# Fitting an antibody to the helical face of an NTF2-related export protein

How do you cover a surface where oily and charged side chains sit side by side? That is the problem posed by our target, an NTF2-related export protein from the Pentapetalae, a group of flowering plants. Its helices mix leucines and aromatic rings with aspartates, and the neighbouring loops and strands add more polar groups. Burying the oily parts pays, but any polar group that loses its water needs a new partner.

Here is the target: MGLGEWGKRGRGREEMEEQVEGLGRAFVDHYYYLFDNDRSSLPSLYHSTSMLTFEGHKVQGVDEISQKLNLLPFDQCQHVISTIDSQPSSFTGGIMVFVSGSLKLPGEEHQLRFSQMFHLVPSSEGSFFVQNDIFRLNYG

And here is our starting antibody Fv: VH: EVQLQQSGPELVKPGASVKMSCKASGYTFTKYLMHWNKQSHGKSLEWIGYIKPATDATGYNHKFKGKATLTVDKSSSTAYMDVRTLTSEDSAVYYCGRWSSKGLDYWGQGTTLTVSS VL: DVLMTQTPLSLPVSLGDQASISCRSSQTKLLRPLSNLLEWYLQKPGQSPKLLIYKVSNRASGVPDRFSGSGSGTDFTLKISRVEAEDLGVYYCFQGAAPQSTFGGGTKLEIK

A model of the two together, with the target as the first chain:
């Protein structure tokens, strides 16, 4: 069951917004911890229907997403999160999460600015997976 | 051989600070995180935080924010933990451990801190 | 904050018995795939902890095959198929993913 059905049971708007914000923040904390420190674990967060767009290049399904993520030249990187925006997605029962921040690489003085969007949807087992993932480096 | 050698026991007065060390050898220091854990006598392990030597990034258990500060010296492959404003509740054994996705596979021998009243 | 609850707190056994130790995470089931970094440790009296299991079910180097880990979501189990004297001590589960990593409260495995 997704958040849309949960919200329909009469809970207040502020209470639902706090829960969505909390889930979004928890997801972001865990996702980037894994990305920065155990990238080989990230593919388990995706599904065969998932799509990742990385700087305009689209890949689909767990195997292609896994290959893309593991080949990125971000060894020993660190994400520094600036903003997190979360919204419920009533059609999917999921959460839209938008992140902005910077990416620090070892030995580099300049940090790369980025934005990333996640669409988290409930699986048949009830846990969220990443259905859509869009990553962009921000130039100036 | 991978080793994590921690500094010796400390006996300090309440209100003081202590800085303990964890010297790593036998591996590439910047390829692993360094975690710190606390264990009061007769109690369970408590996670304090981690530091990533490659970037100096840190993450702390909320309970220890402002209490513990984690740093590294990459040239000597040494991790440090500074614990400030000591009270008797800080008396414990403190462990460092290196971490990767295969867990905390090597631990230091522990540093015993005693805060006398 | 994530809480890891271990049961039982004390587990008396005879040598050769099977032992089973449970660990439950307070993390919401909606985010459970993010918690795959579940680890088990054994601490003998006067010693540093030693890693047994990482990522739920993988044995660390040198750990006998009588140790096995399993579980998913919020519920995890460590099993010892035939307890030996060297297995006695305190077992901890540890949630190793996220800035809010947490040890369980421990389970003491001891002889009846």
């Amino acid at each position: 069951m997704g958040l849309g059905e949960w919200g329909k049971r009469g809970r207040g708007r502020e209470e639902m917004e706090e829960q969505v914000e909390g889930l979004g923040r928890a997801f972001v904390d865990h996702y980037y911890y894994l990305f920065d420190n155990d990238r080989s674990s990230l593919p388990s967060l995706y599904h065969s229907t998932s799509m990742l767009t990385f700087e305009g290049h689209k890949v689909q399904g767990v195997d292609e997403i896994s290959q893309k993520l593991n080949l990125l030249p971000f060894d020993q990187c660190q994400h520094v999160i600036s903003t997190i925006d979360s919204q419920p997605s009533s059609f999917t029962g999921g959460i839209m999460v938008f992140v902005s921040g910077s990416l620090k690489l070892p030995g580099e003085e300049h940090q790369l600015r980025f934005s990333q969007m996640f669409h988290l949807v409930p699986s048949s087992e009830g846990s969220f997976f990443v259905q859509n993932d869009i990553f962009r480096l921000n130039y100036g | 051989e991978v080793q994590l050698q921690q500094s010796g026991p400390e006996l300090v007065k309440p209100g003081a600070s202590v800085k303990m060390s964890c010297k790593a050898s036998g591996y590439t220091f910047t390829k692993y995180l360094m975690h710190w854990n606390k264990q009061s006598h007769g109690k369970s392990l408590e996670w304090i935080g981690y530091i990533k030597p490659a970037t100096d990034a840190t993450g702390y258990n909320h309970k220890f924010k402002g209490k513990a500060t984690l740093t590294v010296d990459k040239s000597s492959s040494t991790a440090y933990m500074d614990v400030r404003t000591l009270t008797s509740e800080d008396s414990a054994v403190y462990y460092c451990g290196r971490w990767s996705s295969k867990g905390l596979d090597y631990w230091g021998q522990g540093t015993t801190l005693t805060v006398s009243s | 904050d994530v809480l890891m609850t271990q049961t039982p707190l004390s587990l008396p056994v005879s040598l050769g018995d099977q032992a089973s130790i449970s660990c439950r995470s307070s993390q919401t089931k909606l985010l459970r795939p993010l918690s795959n970094l579940l680890e088990w440790y054994l601490q003998k009296p006067g010693q540093s902890p030693k890693l047994l299991i990482y990522k739920v079910s993988n044995r660390a180097s040198g750990v006998p095959d009588r140790f096995s880990g399993s579980g998913s979501g919020t519920d995890f189990t460590l099993k010892i198929s035939r307890v030996e004297a060297e297995d006695l001590g305190v077992y901890y589960c540890f949630q190793g993913a996220a800035p809010q990593s947490t040890f369980g409260g421990g389970t003491k495995l001891e002889i009846k």

Every structure and outcome we discuss is computed, and none has been measured in an experiment. Numbering runs sequentially along each chain. Binder residues carry the prefix VH or VL, and residues without a prefix belong to the target. We compare each mutant with the best design so far.

## CDR-L1 and CDR-H2, beside the target's loops

Introducing VL P33G is predicted to leave binding intact. This CDR-L1 proline rests against S127, whereas glycine only grazes S44. VL L30, L31 and L34 each lose a contact, but VL L31 finds F27, and VL R32 gains S44 and a backbone hydrogen bond with F128. The changes may cancel, and we keep the starting design.

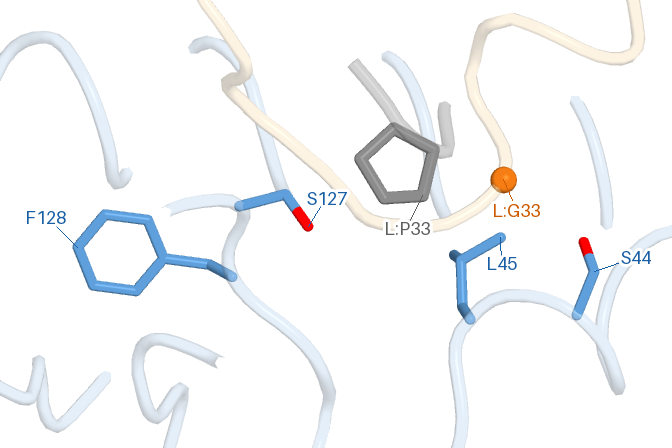
VL P33G with S44, L45, S127 and F128, showing the old side chain in gray, the new in orange and target residues in blue. Dashes in these pictures mark polar contacts in a single prediction; a bond that most other predictions lack is treated as absent in the text.

As for VH A54G, the binder ends up with far worse predicted binding. In CDR-H2, alanine lies against Q76, while glycine makes no lasting contact. Removing the methyl probably costs packing and may loosen the loop too. Alanine stays.

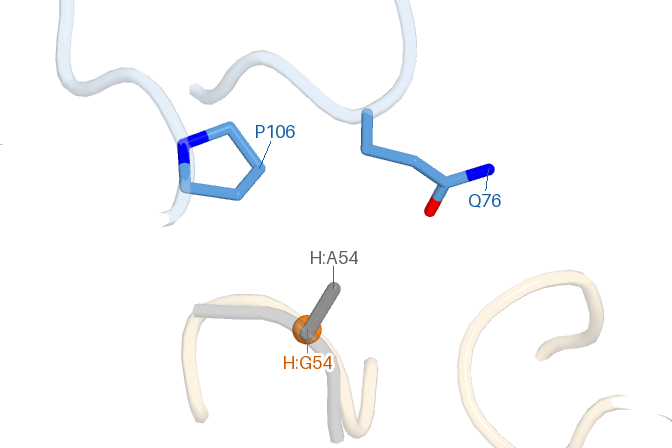
VH A54G beside Q76 and P106.

VH A57G: a better binder, by prediction. It is the same chemical change in the same loop, but here alanine's contact with Q78 gives way to a backbone hydrogen bond with that strand residue. VH K52 also gains a hydrogen bond to Q76. Perhaps glycine lets the loop settle more comfortably. We carry it forward.

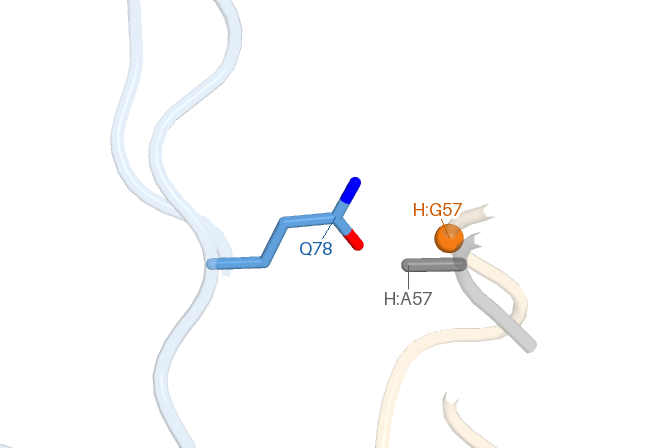
VH A57G beside Q78.

## Around the helical residues D29, H30 and Y33

Introducing VL A98I is expected to lower binding. This CDR-L3 alanine sits against the ring of Y33, and isoleucine meets H30 instead. The branched side chain may be too bulky for the spot beside the tyrosine, so we keep alanine.

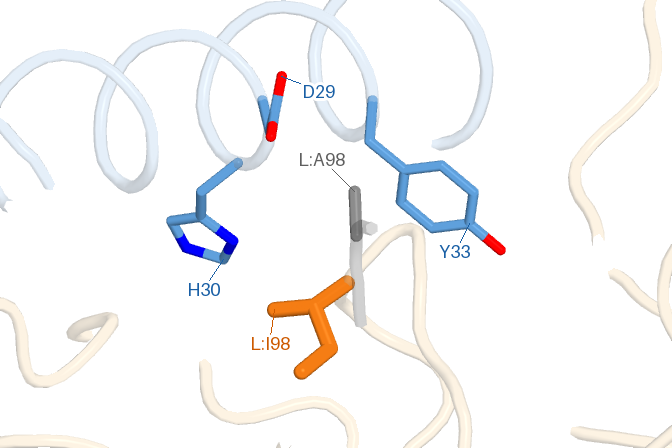
VL A98I with D29, H30 and Y33.

As for VL G96P, the mutant is predicted to bind about as well as before. Glycine, also in CDR-L3, has no persistent contact here, and proline only brushes Y33, apparently too lightly to matter. The best design so far is unchanged.

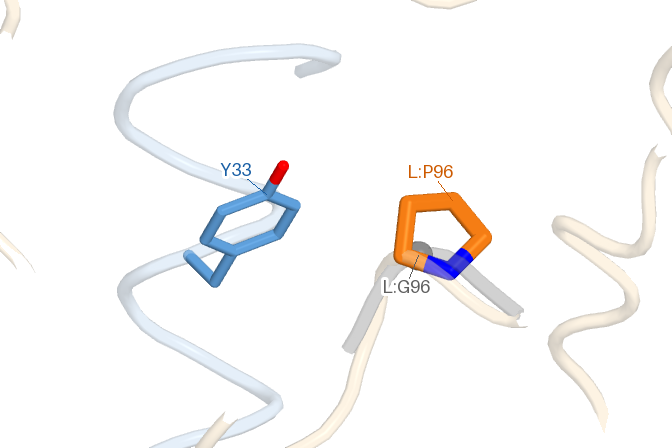
VL G96P beside Y33.

VH H35S: a worse binder, as modelled. The CDR-H1 histidine just reaches Y33, and serine falls short. The recently gained hydrogen bonds to Q76 and Q78 disappear, as does the contact between VL L37 and the target's L34. That suggests histidine helps position the surrounding loops, and we retain it.

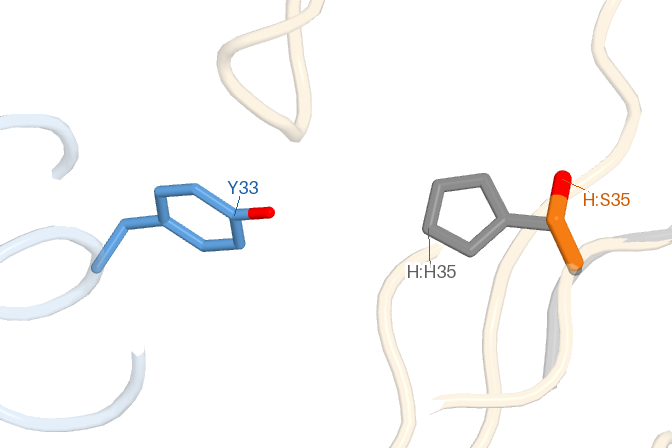
VH H35S beside Y33.

Introducing VL P99S is predicted to raise binding. Proline leans on D29 but has no hydrogen to donate to a carboxylate. Serine hydrogen-bonds to D29 through both backbone and side chain, which plausibly outweighs a lost contact between VL L31 and A26. This mutant becomes the best design so far.

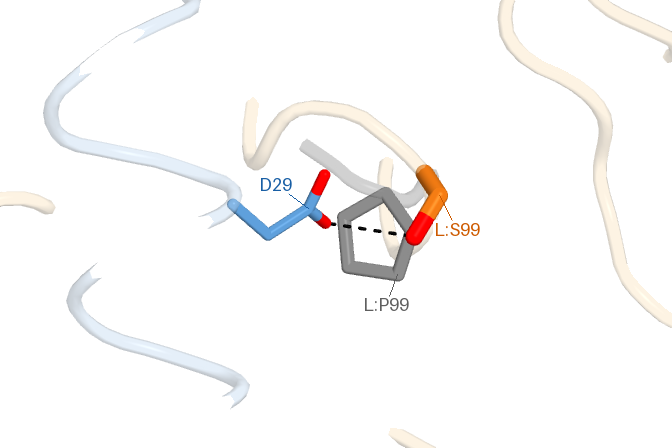
VL P99S beside D29.

As for VL Q100S, predicted binding ends up about where it was. Glutamine skims A26 and D29, and serine skims only D29. Neither side chain seems to contribute much, and glutamine remains.

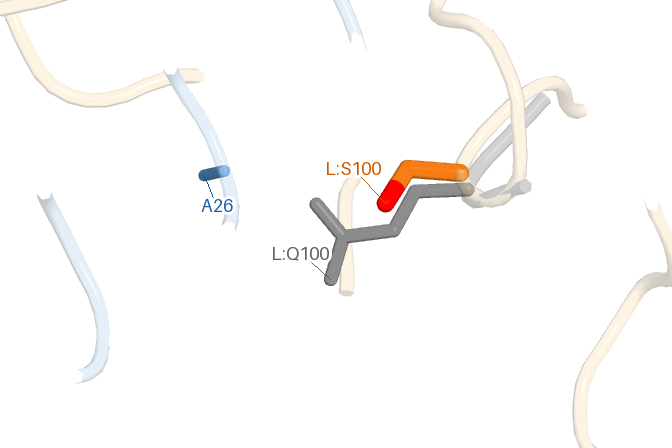
VL Q100S beside A26.

## CDR-L1, CDR-L3 and CDR-H2, from the helices to the strands

VL L31T: a worse binder, by prediction. Leucine lies against L23, while threonine sits among F27, H30 and L45. VL P33 shifts from S127 to L45, VL L34 loses F27, and VL L30 loses its backbone hydrogen bond with F128. The smaller, more polar residue seems to draw CDR-L1 into a poorer arrangement. We keep leucine.

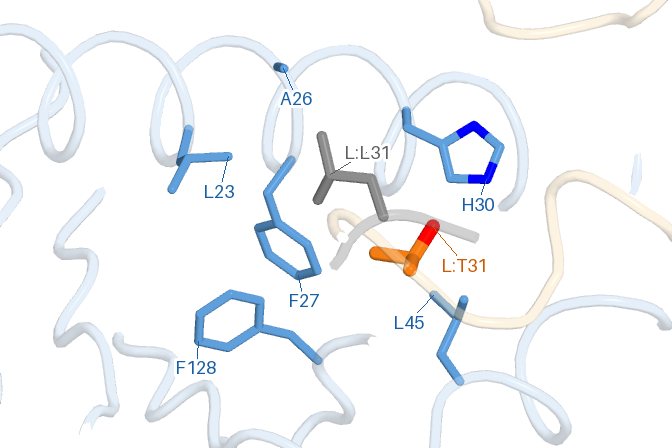
VL L31T with L23, A26, F27, H30, L45 and F128.

Introducing VH G57P + VL S99G is expected to lower binding sharply. VH G57 by now only grazes Q78. Proline presses against it, while VH T55 trades Q78 for P106 and VH K52 loses its hydrogen bond to Q76. In VL, glycine gives up the hydrogen bonds to D29. Either substitution could be costly, and we cannot separate them here. Neither is kept.

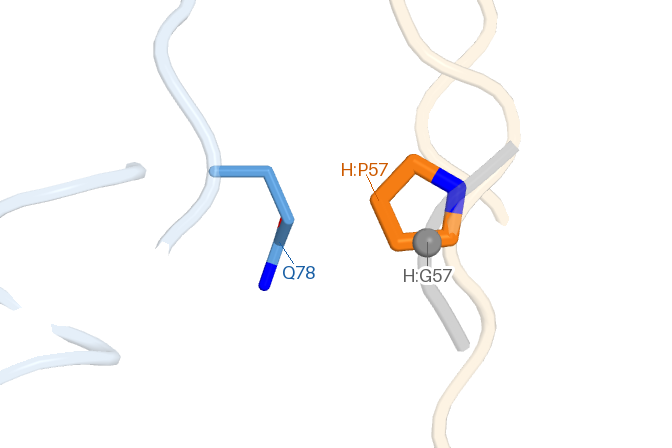
VH G57P beside Q78.

As for VL A97S, the mutant ends up binding about as well as before in the prediction. Alanine lightly touches D29 and H30, whereas serine nestles against H30 and hydrogen-bonds to it. The new bond may only repay the cost of taking a hydroxyl out of water. Alanine stays.

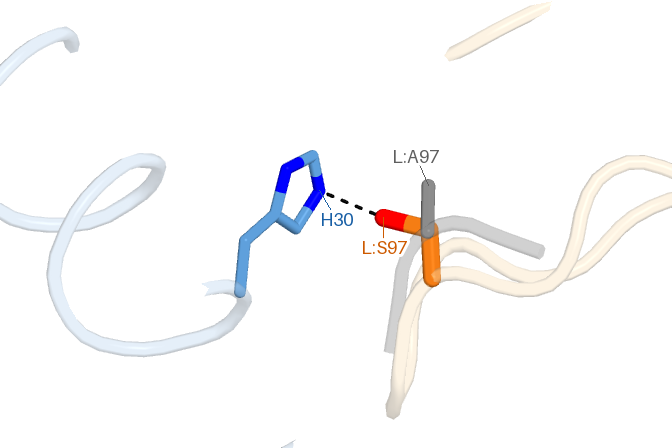
VL A97S beside H30.

VL L34P + VL G96P: a better binder, as modelled. VL L34 contacts F27, H30 and L45, with a backbone hydrogen bond to H30, and its replacement lies against S41 and S44 instead. VL G96, which at this stage also bonds to H30 through its backbone, becomes a proline resting on Y33.

Further away, VH H35 gains a hydrogen bond to Y33, VH Y50 bonds to Q78, and VH T55 reaches C77. In exchange, VH K52 loses its bond to Q76, and VL L30 loses both L23 and its backbone bond with F128. The prolines may reseat the binder by constraining its loops. VL G96P alone was neutral in an earlier design and VL L34P is untested alone, so we credit the pair and carry both forward.

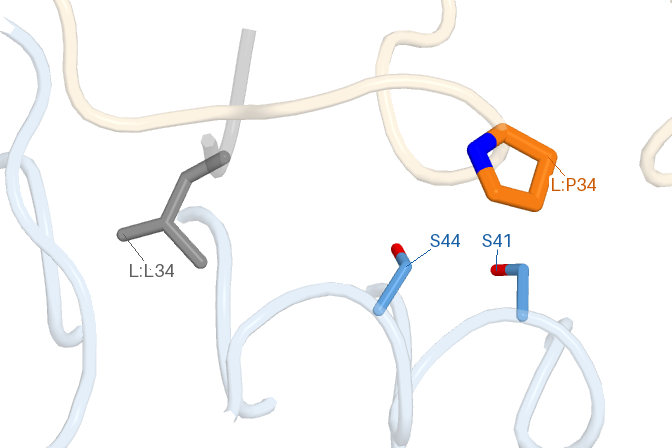
VL L34P with S41 and S44, the old binder laid onto the new pose.

## CDR-L3 against Y33 and D29

Introducing VL P96D is predicted to lower binding greatly. Like proline, aspartate contacts Y33, and it even adds a hydrogen bond. But VH H35 loses its own bond to Y33, VH Y50 loses its bond to Q78, and VH A54 leaves Q76. A likely reading is that a partly buried charge costs more than the new bond returns. Proline stays.

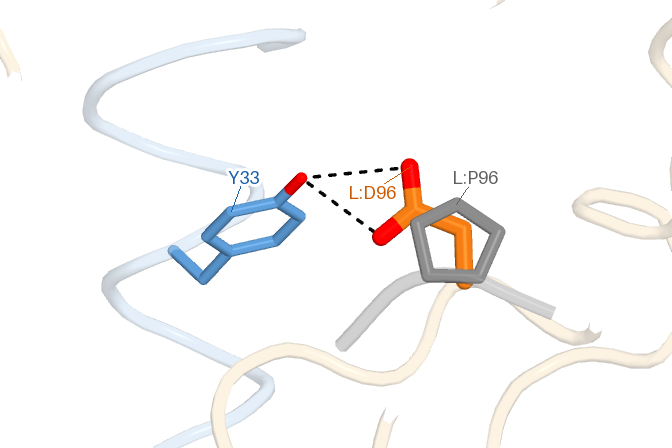
VL P96D beside Y33, the old binder laid onto the new pose.

As for VL S99P, the binder ends up with far worse predicted binding. Restoring the original proline replaces the hydrogen bonds to D29 with simple contact. CDR-H2 gains some contacts and loses the bond from VH Y50 to Q78, while CDR-L1 loses contacts with L23 and S127. Both directions of this swap now suggest that D29 wants a donor, and we keep serine.

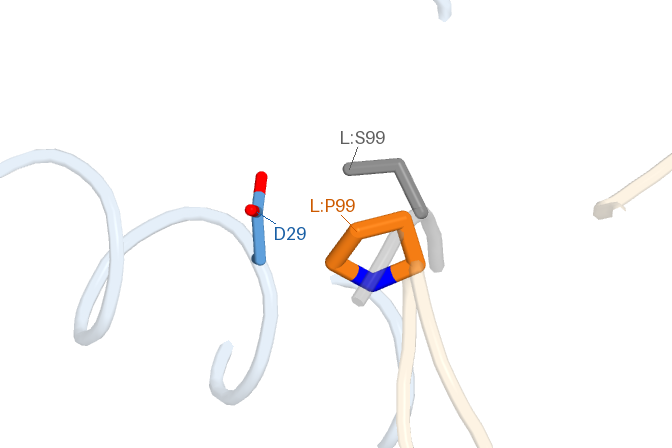
VL S99P beside D29.

VL P96V: no real change in predicted binding. Valine lies against Y33 as proline does, and VL R32 picks up a hydrogen bond to the backbone of Y46. A compact nonpolar side chain seems to serve here even without proline's ring. The best design so far stands.

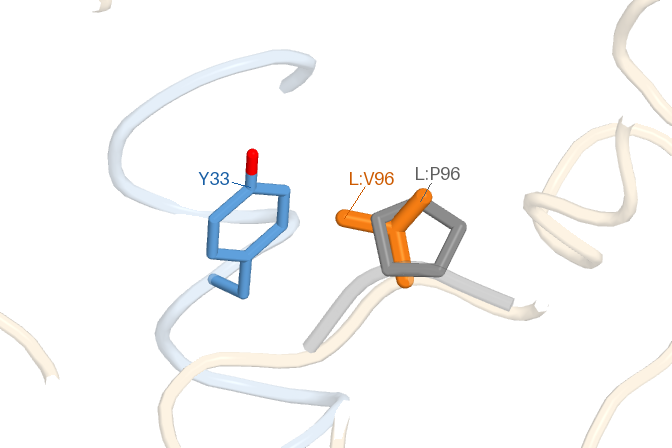
VL P96V beside Y33.

## Beside Q76 and S44

Introducing VH A54S + VL P34G is expected to leave binding intact. Serine keeps alanine's contact with Q76 and adds a hydrogen bond, while glycine gives up S41 and only brushes S44. Among other shifts, VL L31 reaches L45, VH T55 leaves K104, and VL Q27 loses its bond to H30. Both substitutions may be neutral, or one may offset the other. We adopt neither.

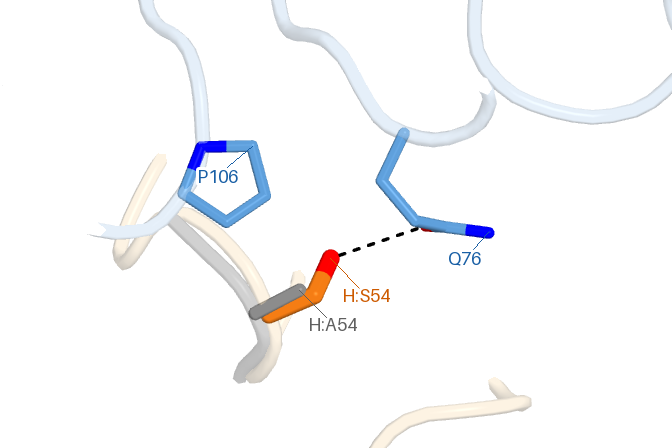
VH A54S beside Q76 and P106.

## The whole interface

The best design overall carries VH A57G + VL L34P + VL G96P + VL P99S, and it is predicted to bind far better than the start.

Here is its sequence: VH: EVQLQQSGPELVKPGASVKMSCKASGYTFTKYLMHWNKQSHGKSLEWIGYIKPATDGTGYNHKFKGKATLTVDKSSSTAYMDVRTLTSEDSAVYYCGRWSSKGLDYWGQGTTLTVSS VL: DVLMTQTPLSLPVSLGDQASISCRSSQTKLLRPPSNLLEWYLQKPGQSPKLLIYKVSNRASGVPDRFSGSGSGTDFTLKISRVEAEDLGVYYCFQPAASQSTFGGGTKLEIK

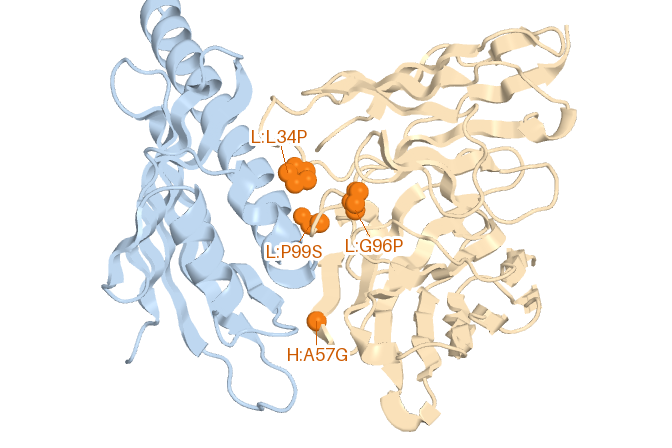
The final complex, with the target in pale blue, the binder in pale orange and side chains that differ from the start as orange spheres.

So what does this target want? Around Y33, the predictions favor a close, largely nonpolar enclosure, built from VH L33, Y50 and W99 and from VL L37, P96 and A98, with a hydrogen bond from VH H35. They accept proline or valine at VL 96 and prefer the small alanine at VL 98. Opposite D29, they favor serine at VL 99, whose hydroxyl and backbone can both donate hydrogen bonds.

In CDR-H2, the predictions favor a small side chain at VH 54 to meet Q76, and glycine at VH 57. In CDR-L1, they favor leucine at VL 31, and proline at VL 34 as part of the pair with VL P96. VH K52 bonds to N37 and the backbones of D36 and C77, and VL K55 forms a salt bridge with D38, though no mutant tests either lysine.

The predictions argue against aspartate at VL 96, isoleucine at VL 98, proline at VL 99, threonine at VL 31, serine at VH 35 and glycine at VH 54. They also warn against adding a hydrogen bond for its own sake: ask what it buries, and what its neighbours give up.